This site asks an antibody to cover a largely nonpolar patch of helix and loop while accommodating the positively charged arginines and lysines at its edges. The target is a polyhydroxyalkanoic acid synthase from Myxococcia, possibly a single domain of it, and the binder is an antibody Fv. All structures are computed, as is every verdict on whether a substitution strengthens, weakens or maintains binding; nothing is measured.

Target sequence: MADIVLNRTHAFPLDIAKAKMARMVESFKNKNPGFVDNVSWAEDGCSAAATGKMFDSRFKVSESTFGVEVDLKGFAAKLAKGMAQSRLERTVAEEFPV

Starting Fv: VH: QVQLQESGPGLVAPSQSLSITCTVSGFSLDDFFINWVRQPPGKGLEWLGMILNDGTTLYNSALKSRLSISKDNSKSQVFLKMNSLHTDDTARYYCARLELTIIDYWGQGTTLTVSS VL: DIVLTQSPASLSASVGETVTITCRASGNVDYIGAWYQQKQGKSPQLLVYYADNLADGVPSRFSGSGSGTQYSLKINSLQPEDFGSYYCQHLDGSTFTFGGGTKLEIK

Here is the predicted structure of the unmutated complex.
Amino acid sequence: MADIVLNRTHAFPLDIAKAKMARMVESFKNKNPGFVDNVSWAEDGCSAAATGKMFDSRFKVSESTFGVEVDLKGFAAKLAKGMAQSRLERTVAEEFPV
Amino acid sequence: QVQLQESGPGLVAPSQSLSITCTVSGFSLDDFFINWVRQPPGKGLEWLGMILNDGTTLYNSALKSRLSISKDNSKSQVFLKMNSLHTDDTARYYCARLELTIIDYWGQGTTLTVSS
Amino acid sequence: DIVLTQSPASLSASVGETVTITCRASGNVDYIGAWYQQKQGKSPQLLVYYADNLADGVPSRFSGSGSGTQYSLKINSLQPEDFGSYYCQHLDGSTFTFGGGTKLEIK
């Protein structure tokens, strides 16, 4: 089971939901240069993986759902889990309000 | 602009208690951990403790019995308290922001002198 | 608790030389270290994070490397403004630890 799992339903058109996910992934990458080693996108833009030395993450969006999973690597990264989860919850709530 | 600024009493007598306030700006205490670090004159850095974004505290085991860290997120302030001061506690005291596992910003520090 | 041993404790070098400072952890660590620079009378500043990433504004003559229990900071073409103290750092479990420091003096 991933260390952090967030799922939301949404009512946006898929193209809008994909743009929201892309904004979230780009913001995640830009916030702390050096923590993200790689970002890869599926051809349809409906899923992405962002990985680094301290984490692996997987973003997915569908016509009605958004999901993200994060695995934290190493003991020190797991200490920071609460901070990472709080930040991710806030970002998700801004882009995909309930 | 991320900023941290320490404010303390400057001079304190032995056996008294220390209270230092760290005031932060440019970020939320909900999103970051805050460390306390001290540096005695001419010596290296010594970690004192940290407060996590959820209020959980961790302390240097050698000093744990004398330390208390707390915060007030609404005032953007973090507090360090240390009891039973000795002259060996004379040092510059820093608060510093922890981004995950590294300190990315330091305050200017405030000097505490413990002397009669 | 993990102990970080920095070598050398002090170092004198001339402008233009290349110097290397090492940090050894007493046990294997999950986190690859950070390096801080402290100029005399100033607060420490982040120099290198996650072993080999330069902090914003840090000149490219600085580089970090290492894994497991050994980490290094290298300064190519040493400049007068590089003198000061350097500290490695590790966070393991509930312990935040600094190395003992390396004082770099410019001849």
């Amino acid at each position: 089971m991933a260390d952090i799992v967030l799922n939301r339903t949404h009512a946006f058109p898929l193209d809008i939901a994909k743009a929201k996910m892309a904004r979230m992934v780009e913001s995640f990458k830009n916030k702390n240069p050096g923590f993200v080693d790689n970002v890869s996108w599926a051809e349809d833009g409906c899923s992405a993986a962002a990985t680094g030395k301290m984490f692996d993450s997987r973003f997915k969006v569908s016509e009605s759902t958004f999901g993200v999973e994060v695995d934290l690597k190493g003991f020190a990264a797991k200490l920071a889990k609460g901070m990472a989860q709080s930040r991710l919850e806030r970002t998700v709530a801004e882009e995909f309000p309930v | 602009q991320v900023q941290l600024q320490e404010s303390g009493p400057g001079l304190v007598a032995p056996s008294q208690s220390l209270s230092i306030t760290c005031t932060v700006s440019g970020f939320s205490l909900d999103d970051f951990f805050i460390n306390w670090v001290r540096q005695p004159p001419g010596k290296g850095l010594e970690w004192l403790g940290m407060i996590l974004n959820d209020g959980t505290t961790l302390y240097n085991s050698a000093l744990k019995s004398r330390l208390s860290i707390s915060k007030d997120n609404s005032k953007s302030q973090v507090f360090l308290k240390m009891n039973s001061l000795h002259t060996d506690d004379t040092a510059r005291y820093y608060c510093a922001r922890l981004e995950l596992t590294i300190i990315d910003y330091w305050g200017q520090g405030t000097t505490l002198t413990v002397s009669s | 608790d993990i102990v970080l041993t920095q070598s050398p404790a002090s170092l004198s070098a001339s402008v233009g030389e290349t110097v290397t400072i090492t940090c050894r952890a007493s046990g294997n660590v999950d986190y690859i270290g950070a390096w801080y620079q402290q100029k005399q009378g100033k607060s420490p500043q982040l120099l290198v994070y996650y072993a080999d990433n330069l902090a914003d504004g840090v000149p490219s003559r600085f580089s970090g490397s290492g894994s497991g229990t050994q980490y290094s900071l290298k300064i190519n073409s040493l400049q007068p403004e590089d003198f000061g103290s350097y500290y490695c750092q590790h966070l393991d479990g509930s312990t935040f630890t600094f190395g003992g420091g390396t004082k770099l003096e410019i001849k």

Numbering is sequential along each chain. Binder residues carry VH or VL, and unprefixed residues belong to the target. At the start, VH reaches the helical residues from Ala76 to Arg90, forming salt bridges with Arg87 and Arg90. VL lies against Phe75, Ala76 and Leu79 and the loops around Gly34 and Met54.

The first trial combines VH D31T in CDR-H1 with VH N53H in CDR-H2, and the modelled interface deteriorates. Originally VH Asp31 pairs with Arg90 and hydrogen-bonds through its backbone to Arg87, while VH Asn53 rests on Met83. The variant has no reliable pose, so the effects of the lost charge and the added ring cannot be separated.

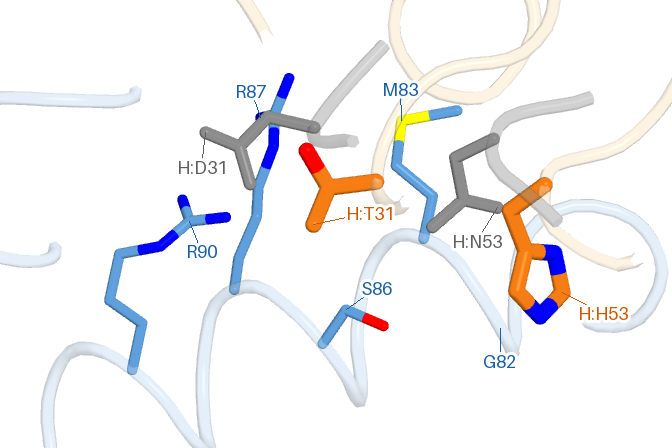
VH D31T and VH N53H near Met83, Arg87 and Arg90, with old side chains in gray, new ones in orange and target residues in blue. In every panel, a dashed line is a polar contact in that particular model; the text counts only contacts that most of the models share.

With VH E99D in CDR-H3, the Fv is more likely to bind, by the model. Both acids form a salt bridge with Arg87, and VL Tyr31 gains contact with Met54. Aspartate is one methylene shorter and may hold the same charge pair with less flexibility. This variant becomes the current lead.

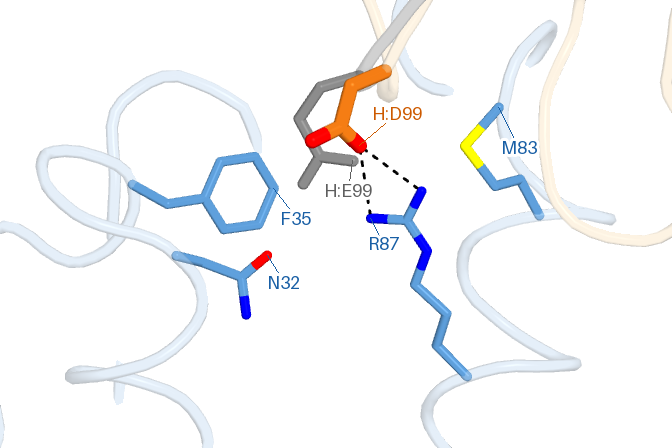
VH E99D with Phe35, Met83 and Arg87.

VH D31W and VH F32E, neighbours in CDR-H1, together make the modelled interface deteriorate. The pair removes the acid that meets Arg90 and puts a charge in place of a ring that grazes Met83 and Arg87. No dependable pose emerges to show which matters, and both are dropped.

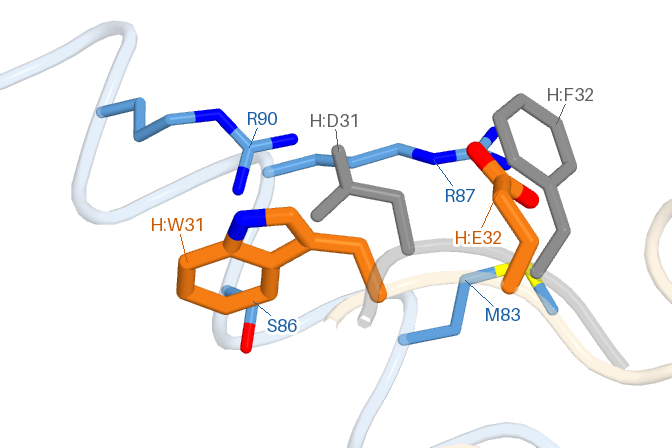
VH D31W and VH F32E, overlaid on the earlier design's pose, with Met83, Ser86, Arg87 and Arg90.

VL Y31T in CDR-L1 leaves the modelled interface about as good as before. The tyrosine lies against Met54, whereas the smaller threonine touches Ala76. One modest contact seems to substitute for another, and the current lead stands.

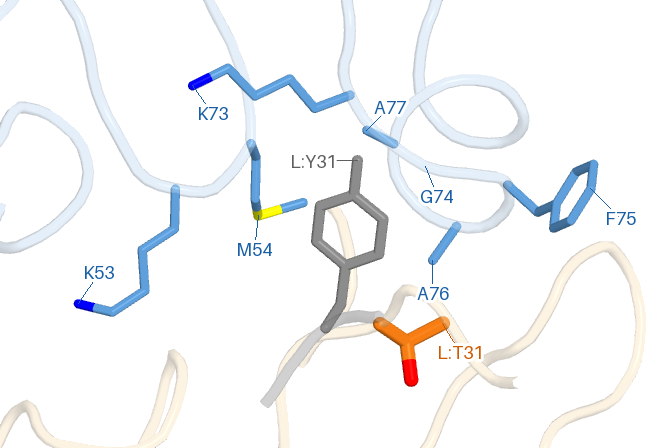
VL Y31T near Met54 and Ala76.

When VH F33Y in CDR-H1 is paired with VL I32Y in CDR-L1, the modelled interface improves. VH Phe33 sits on Ala80 and Met83; the tyrosine covers Leu79 and Met83 and hydrogen-bonds to the Leu79 backbone. VL Ile32 has no consistent contact, but its replacement reaches Met54, Ala76 and Ala77 and bonds to the backbones of Lys73 and Ala77. Rings that both cover nonpolar surface and offer a hydroxyl plausibly outweigh the packing lost by VH Leu100 and VH Thr101. Both are carried forward, their separate shares unknown.

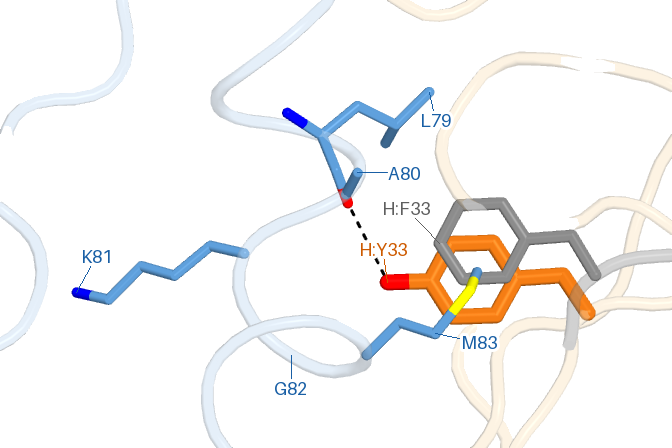
VH F33Y with Leu79, Ala80, Gly82 and Met83.

Substituting VL D30E and VL Y31L in CDR-L1 makes no appreciable difference to predicted binding. The longer acid turns a glancing contact into packing on Gly74 and hydrogen bonds to the Phe75 and Ala76 backbones. However, leucine only brushes Met54 where tyrosine covers it and Lys53, and VL Tyr32 loses its backbone bonds. Gains and losses may cancel, and neither substitution is kept.

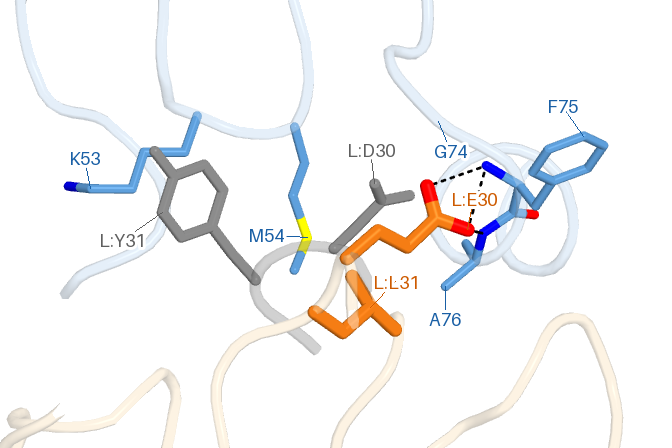
VL D30E and VL Y31L with Lys53, Met54, Gly74, Phe75 and Ala76.

Next come VH D31E and VL Y31S, and the modelled interface holds steady. Glutamate preserves the Arg90 salt bridge and backbone bond to Arg87 while adding packing against both. Serine gives up Lys53 and Met54 for a slight touch on Ala76, and nearby contacts shift both ways. The current lead stays, and the ring at VL 31 again looks dispensable.

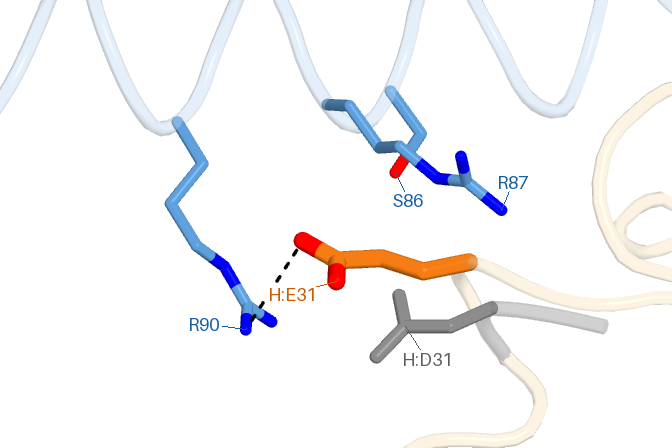
VH D31E beside Ser86, Arg87 and Arg90.

A trial of VH T101I with VH I102Y, both in CDR-H3, yields an Fv more likely to bind, by the model. Threonine only skims Met54 and nearby alanines, while isoleucine packs against Phe35, Met54 and Ala76. At VH 102, a residue without steady contact gives way to a ring against Phe35, which VL Tyr49 now also reaches. Fuller coverage of this hydrophobic patch is the likely benefit, despite some contacts lost elsewhere. The pair joins the current lead.

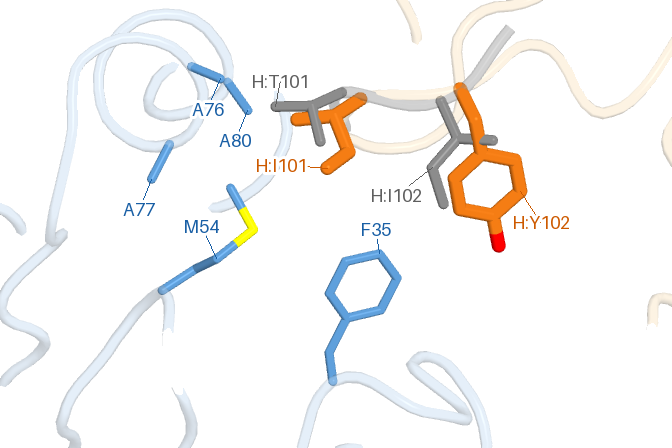
VH T101I and VH I102Y with Phe35, Met54 and Ala76.

After VH F32W in CDR-H1 and VL D30E in CDR-L1, predicted binding is essentially unchanged. Tryptophan lies against Arg87 as phenylalanine does, and either acid makes only marginal contact near Gly74. The extra size finds no new partner, and neither is adopted.

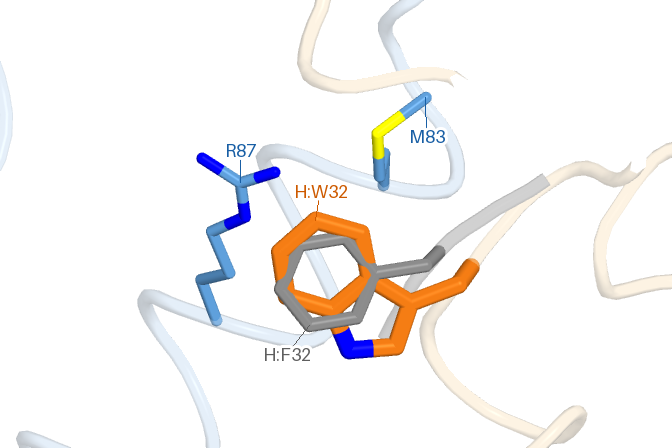
VH F32W with Met83 and Arg87.

VH D30L in CDR-H1 plus VH L100Q in CDR-H3 leaves the Fv less likely to bind, by the model. VH 30 keeps its backbone hydrogen bond to Ser86. Glutamine retains the leucine's Phe35 contact and adds a hydrogen bond to Asn32, so the contacts do not explain the decline. Burying an amide, or losing an acid near a basic helix, may be costly. Both are discarded.

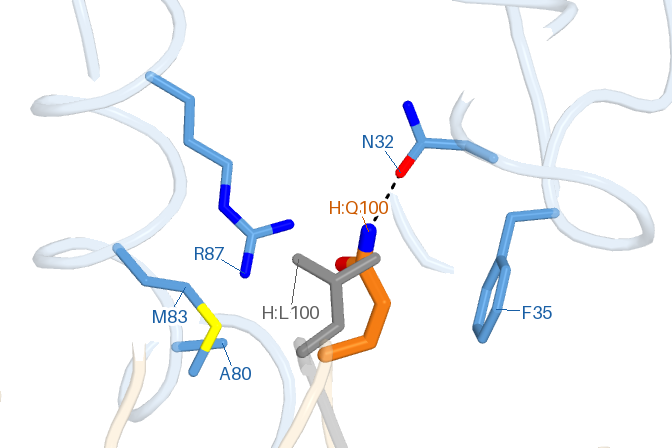
VH L100Q near Asn32 and Phe35.

Under VH I101T in CDR-H3 and VL L91E in CDR-L3, the modelled interface deteriorates. Threonine keeps Met54 and Ala76 but loses Phe35, while glutamate touches Ala76 instead of the leucine's partner, Leu79. Both put polar groups against nonpolar surface, probably costing more than the new CDR-L1 contacts return. The current lead is retained.

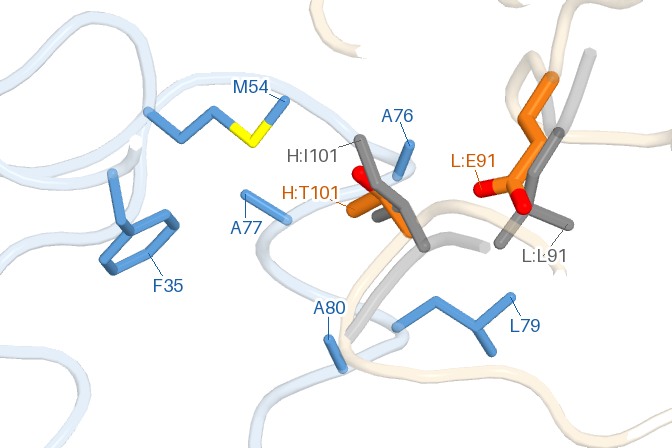
VH I101T and VL L91E with Phe35, Met54, Ala76 and Leu79.

The Fv carrying VH I101L in CDR-H3 and VL D30G in CDR-L1 is less likely to bind, by the model. Leucine also holds Met54 and Ala76 but misses Phe35, and glycine loses the aspartate's faint contact with Gly74 and Phe75. VH Leu52 and VH Leu58 leave Leu79, although CDR-L1 gains contacts elsewhere. Side-chain shape at VH 101 may matter, but a more flexible loop at the glycine could equally be responsible. Neither is kept.

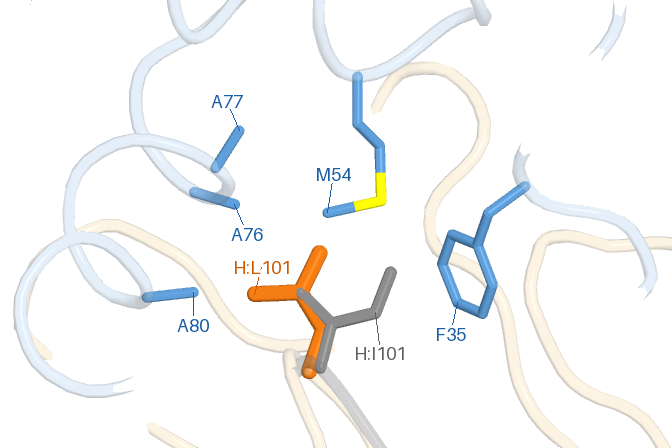
VH I101L with Phe35, Met54 and Ala76.

With VH D31Y and VH F32Y in CDR-H1, the modelled interface improves. VH Tyr31 surrenders the aspartate's Arg90 salt bridge and Ser86 hydrogen bond, but lies across Ser86, Arg87 and Arg90 and keeps the backbone bond to Arg87. VH Tyr32 still rests on Arg87, and VH Asn53 gains a bond to Ser86 as VH Asp30 loses one. Aromatic rings can pack well along arginines, which may compensate for the charge. The earlier tryptophan variant at VH 31 lacked a ring at VH 32, so it is not a clean comparison. Both tyrosines enter the current lead.

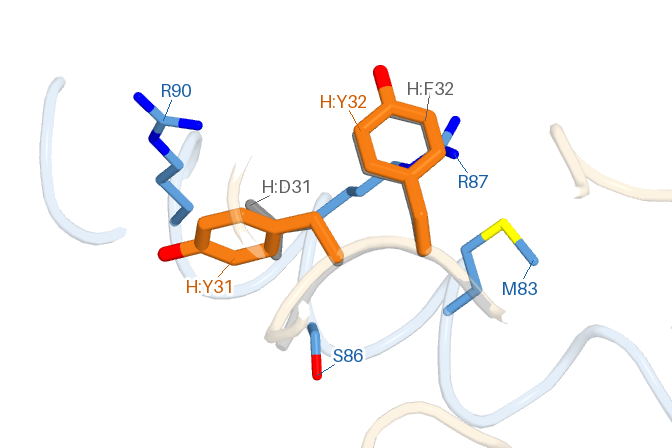
VH D31Y and VH F32Y with Ser86, Arg87 and Arg90.

For VH L58F in CDR-H2 with VL D92M in CDR-L3, the modelled interface neither improves nor deteriorates. Phenylalanine takes over the leucine's contact with Leu79, and methionine loses the aspartate's light touch on Ala76 and Leu79. The added nonpolar bulk apparently covers nothing new and is not retained.

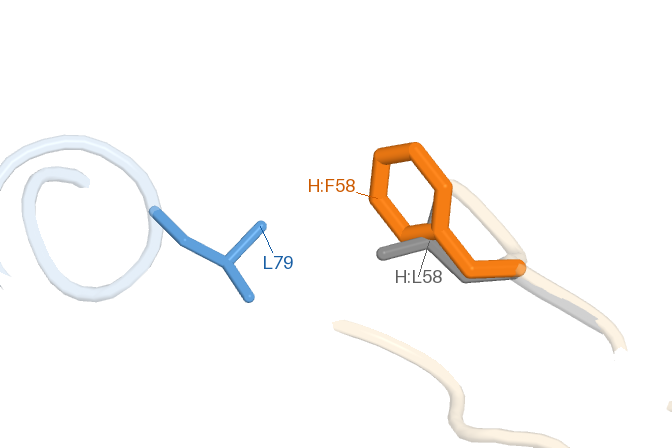
VH L58F beside Leu79.

VL N53D alone, in CDR-L2, makes binding less likely, by the model. Both residues only graze Gly34, but the framework residue VL Tyr49 loses its hydrogen bond to the Pro33 backbone. The acid forms no salt bridge with Lys53, and its unpaired charge may disturb this edge. Asparagine stays.

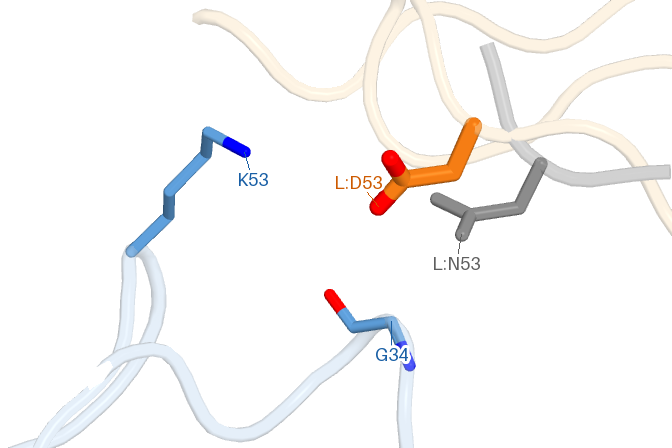
VL N53D near Gly34 and Lys53.

On introducing VH Y33R in CDR-H1 and VL Y32T in CDR-L1, the modelled interface deteriorates sharply, and no trustworthy pose remains. In the current lead, VH Tyr33 covers Ala80 and Met83 and bonds to the backbones of Leu79, Gly82 and Met83, while VL Tyr32 now merely brushes Lys53. That imbalance suggests the arginine, a positive charge on nonpolar surface, as the larger problem, though it is not tested alone. Both are dropped.

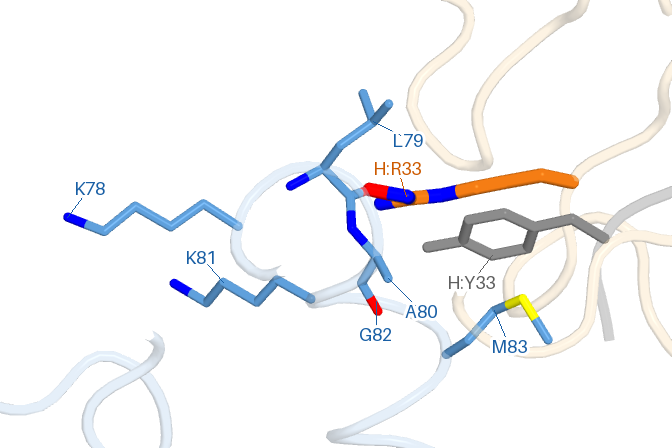
VH Y33R with Leu79, Ala80, Gly82 and Met83.

The best design overall carries VH D31Y, F32Y, F33Y, E99D, T101I and I102Y, together with VL I32Y. Its interface is confidently modelled, and it is far more likely to bind than the start, by the model.

Final Fv: VH: QVQLQESGPGLVAPSQSLSITCTVSGFSLDYYYINWVRQPPGKGLEWLGMILNDGTTLYNSALKSRLSISKDNSKSQVFLKMNSLHTDDTARYYCARLDLIYIDYWGQGTTLTVSS VL: DIVLTQSPASLSASVGETVTITCRASGNVDYYGAWYQQKQGKSPQLLVYYADNLADGVPSRFSGSGSGTQYSLKINSLQPEDFGSYYCQHLDGSTFTFGGGTKLEIK

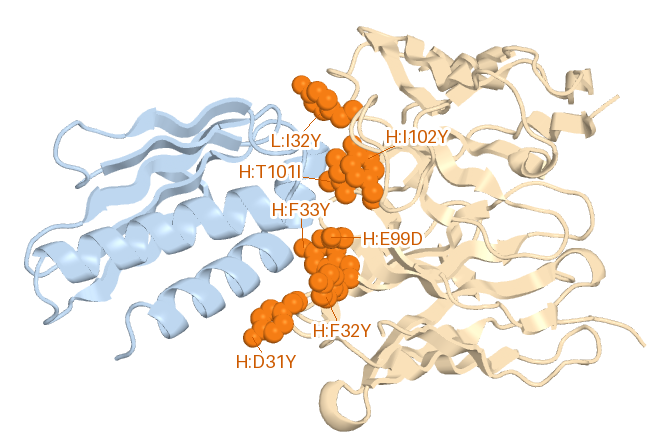
The whole final complex, with the target pale blue, the binder pale orange and side chains that differ from the start as orange spheres.

The predictions favor tyrosines along the helix, at VH 31 and 32 against the arginines and at VH 33 over Met83, where a hydroxyl can reach the backbone. They favor a short acid at VH 99 for Arg87, the only gain traced to a single substitution, whereas a salt bridge to Arg90 is optional. The patch of Phe35, Met54 and Ala76 suits VH Leu100, Ile101 and Tyr102, supported by VL Tyr49 and Tyr50. Leu79 suits nonpolar partners at VH 50, 52 and 58 and VL 91. VL Tyr32 arrives in a favorable pair but ends with little contact, and VL 31 tolerates varied side chains.

The predictions disfavor an acid at VL 53. On the less certain evidence of paired substitutions, they also disfavor charges at VH 32, VH 33 and VL 91, and more polar side chains at VH 100 and 101.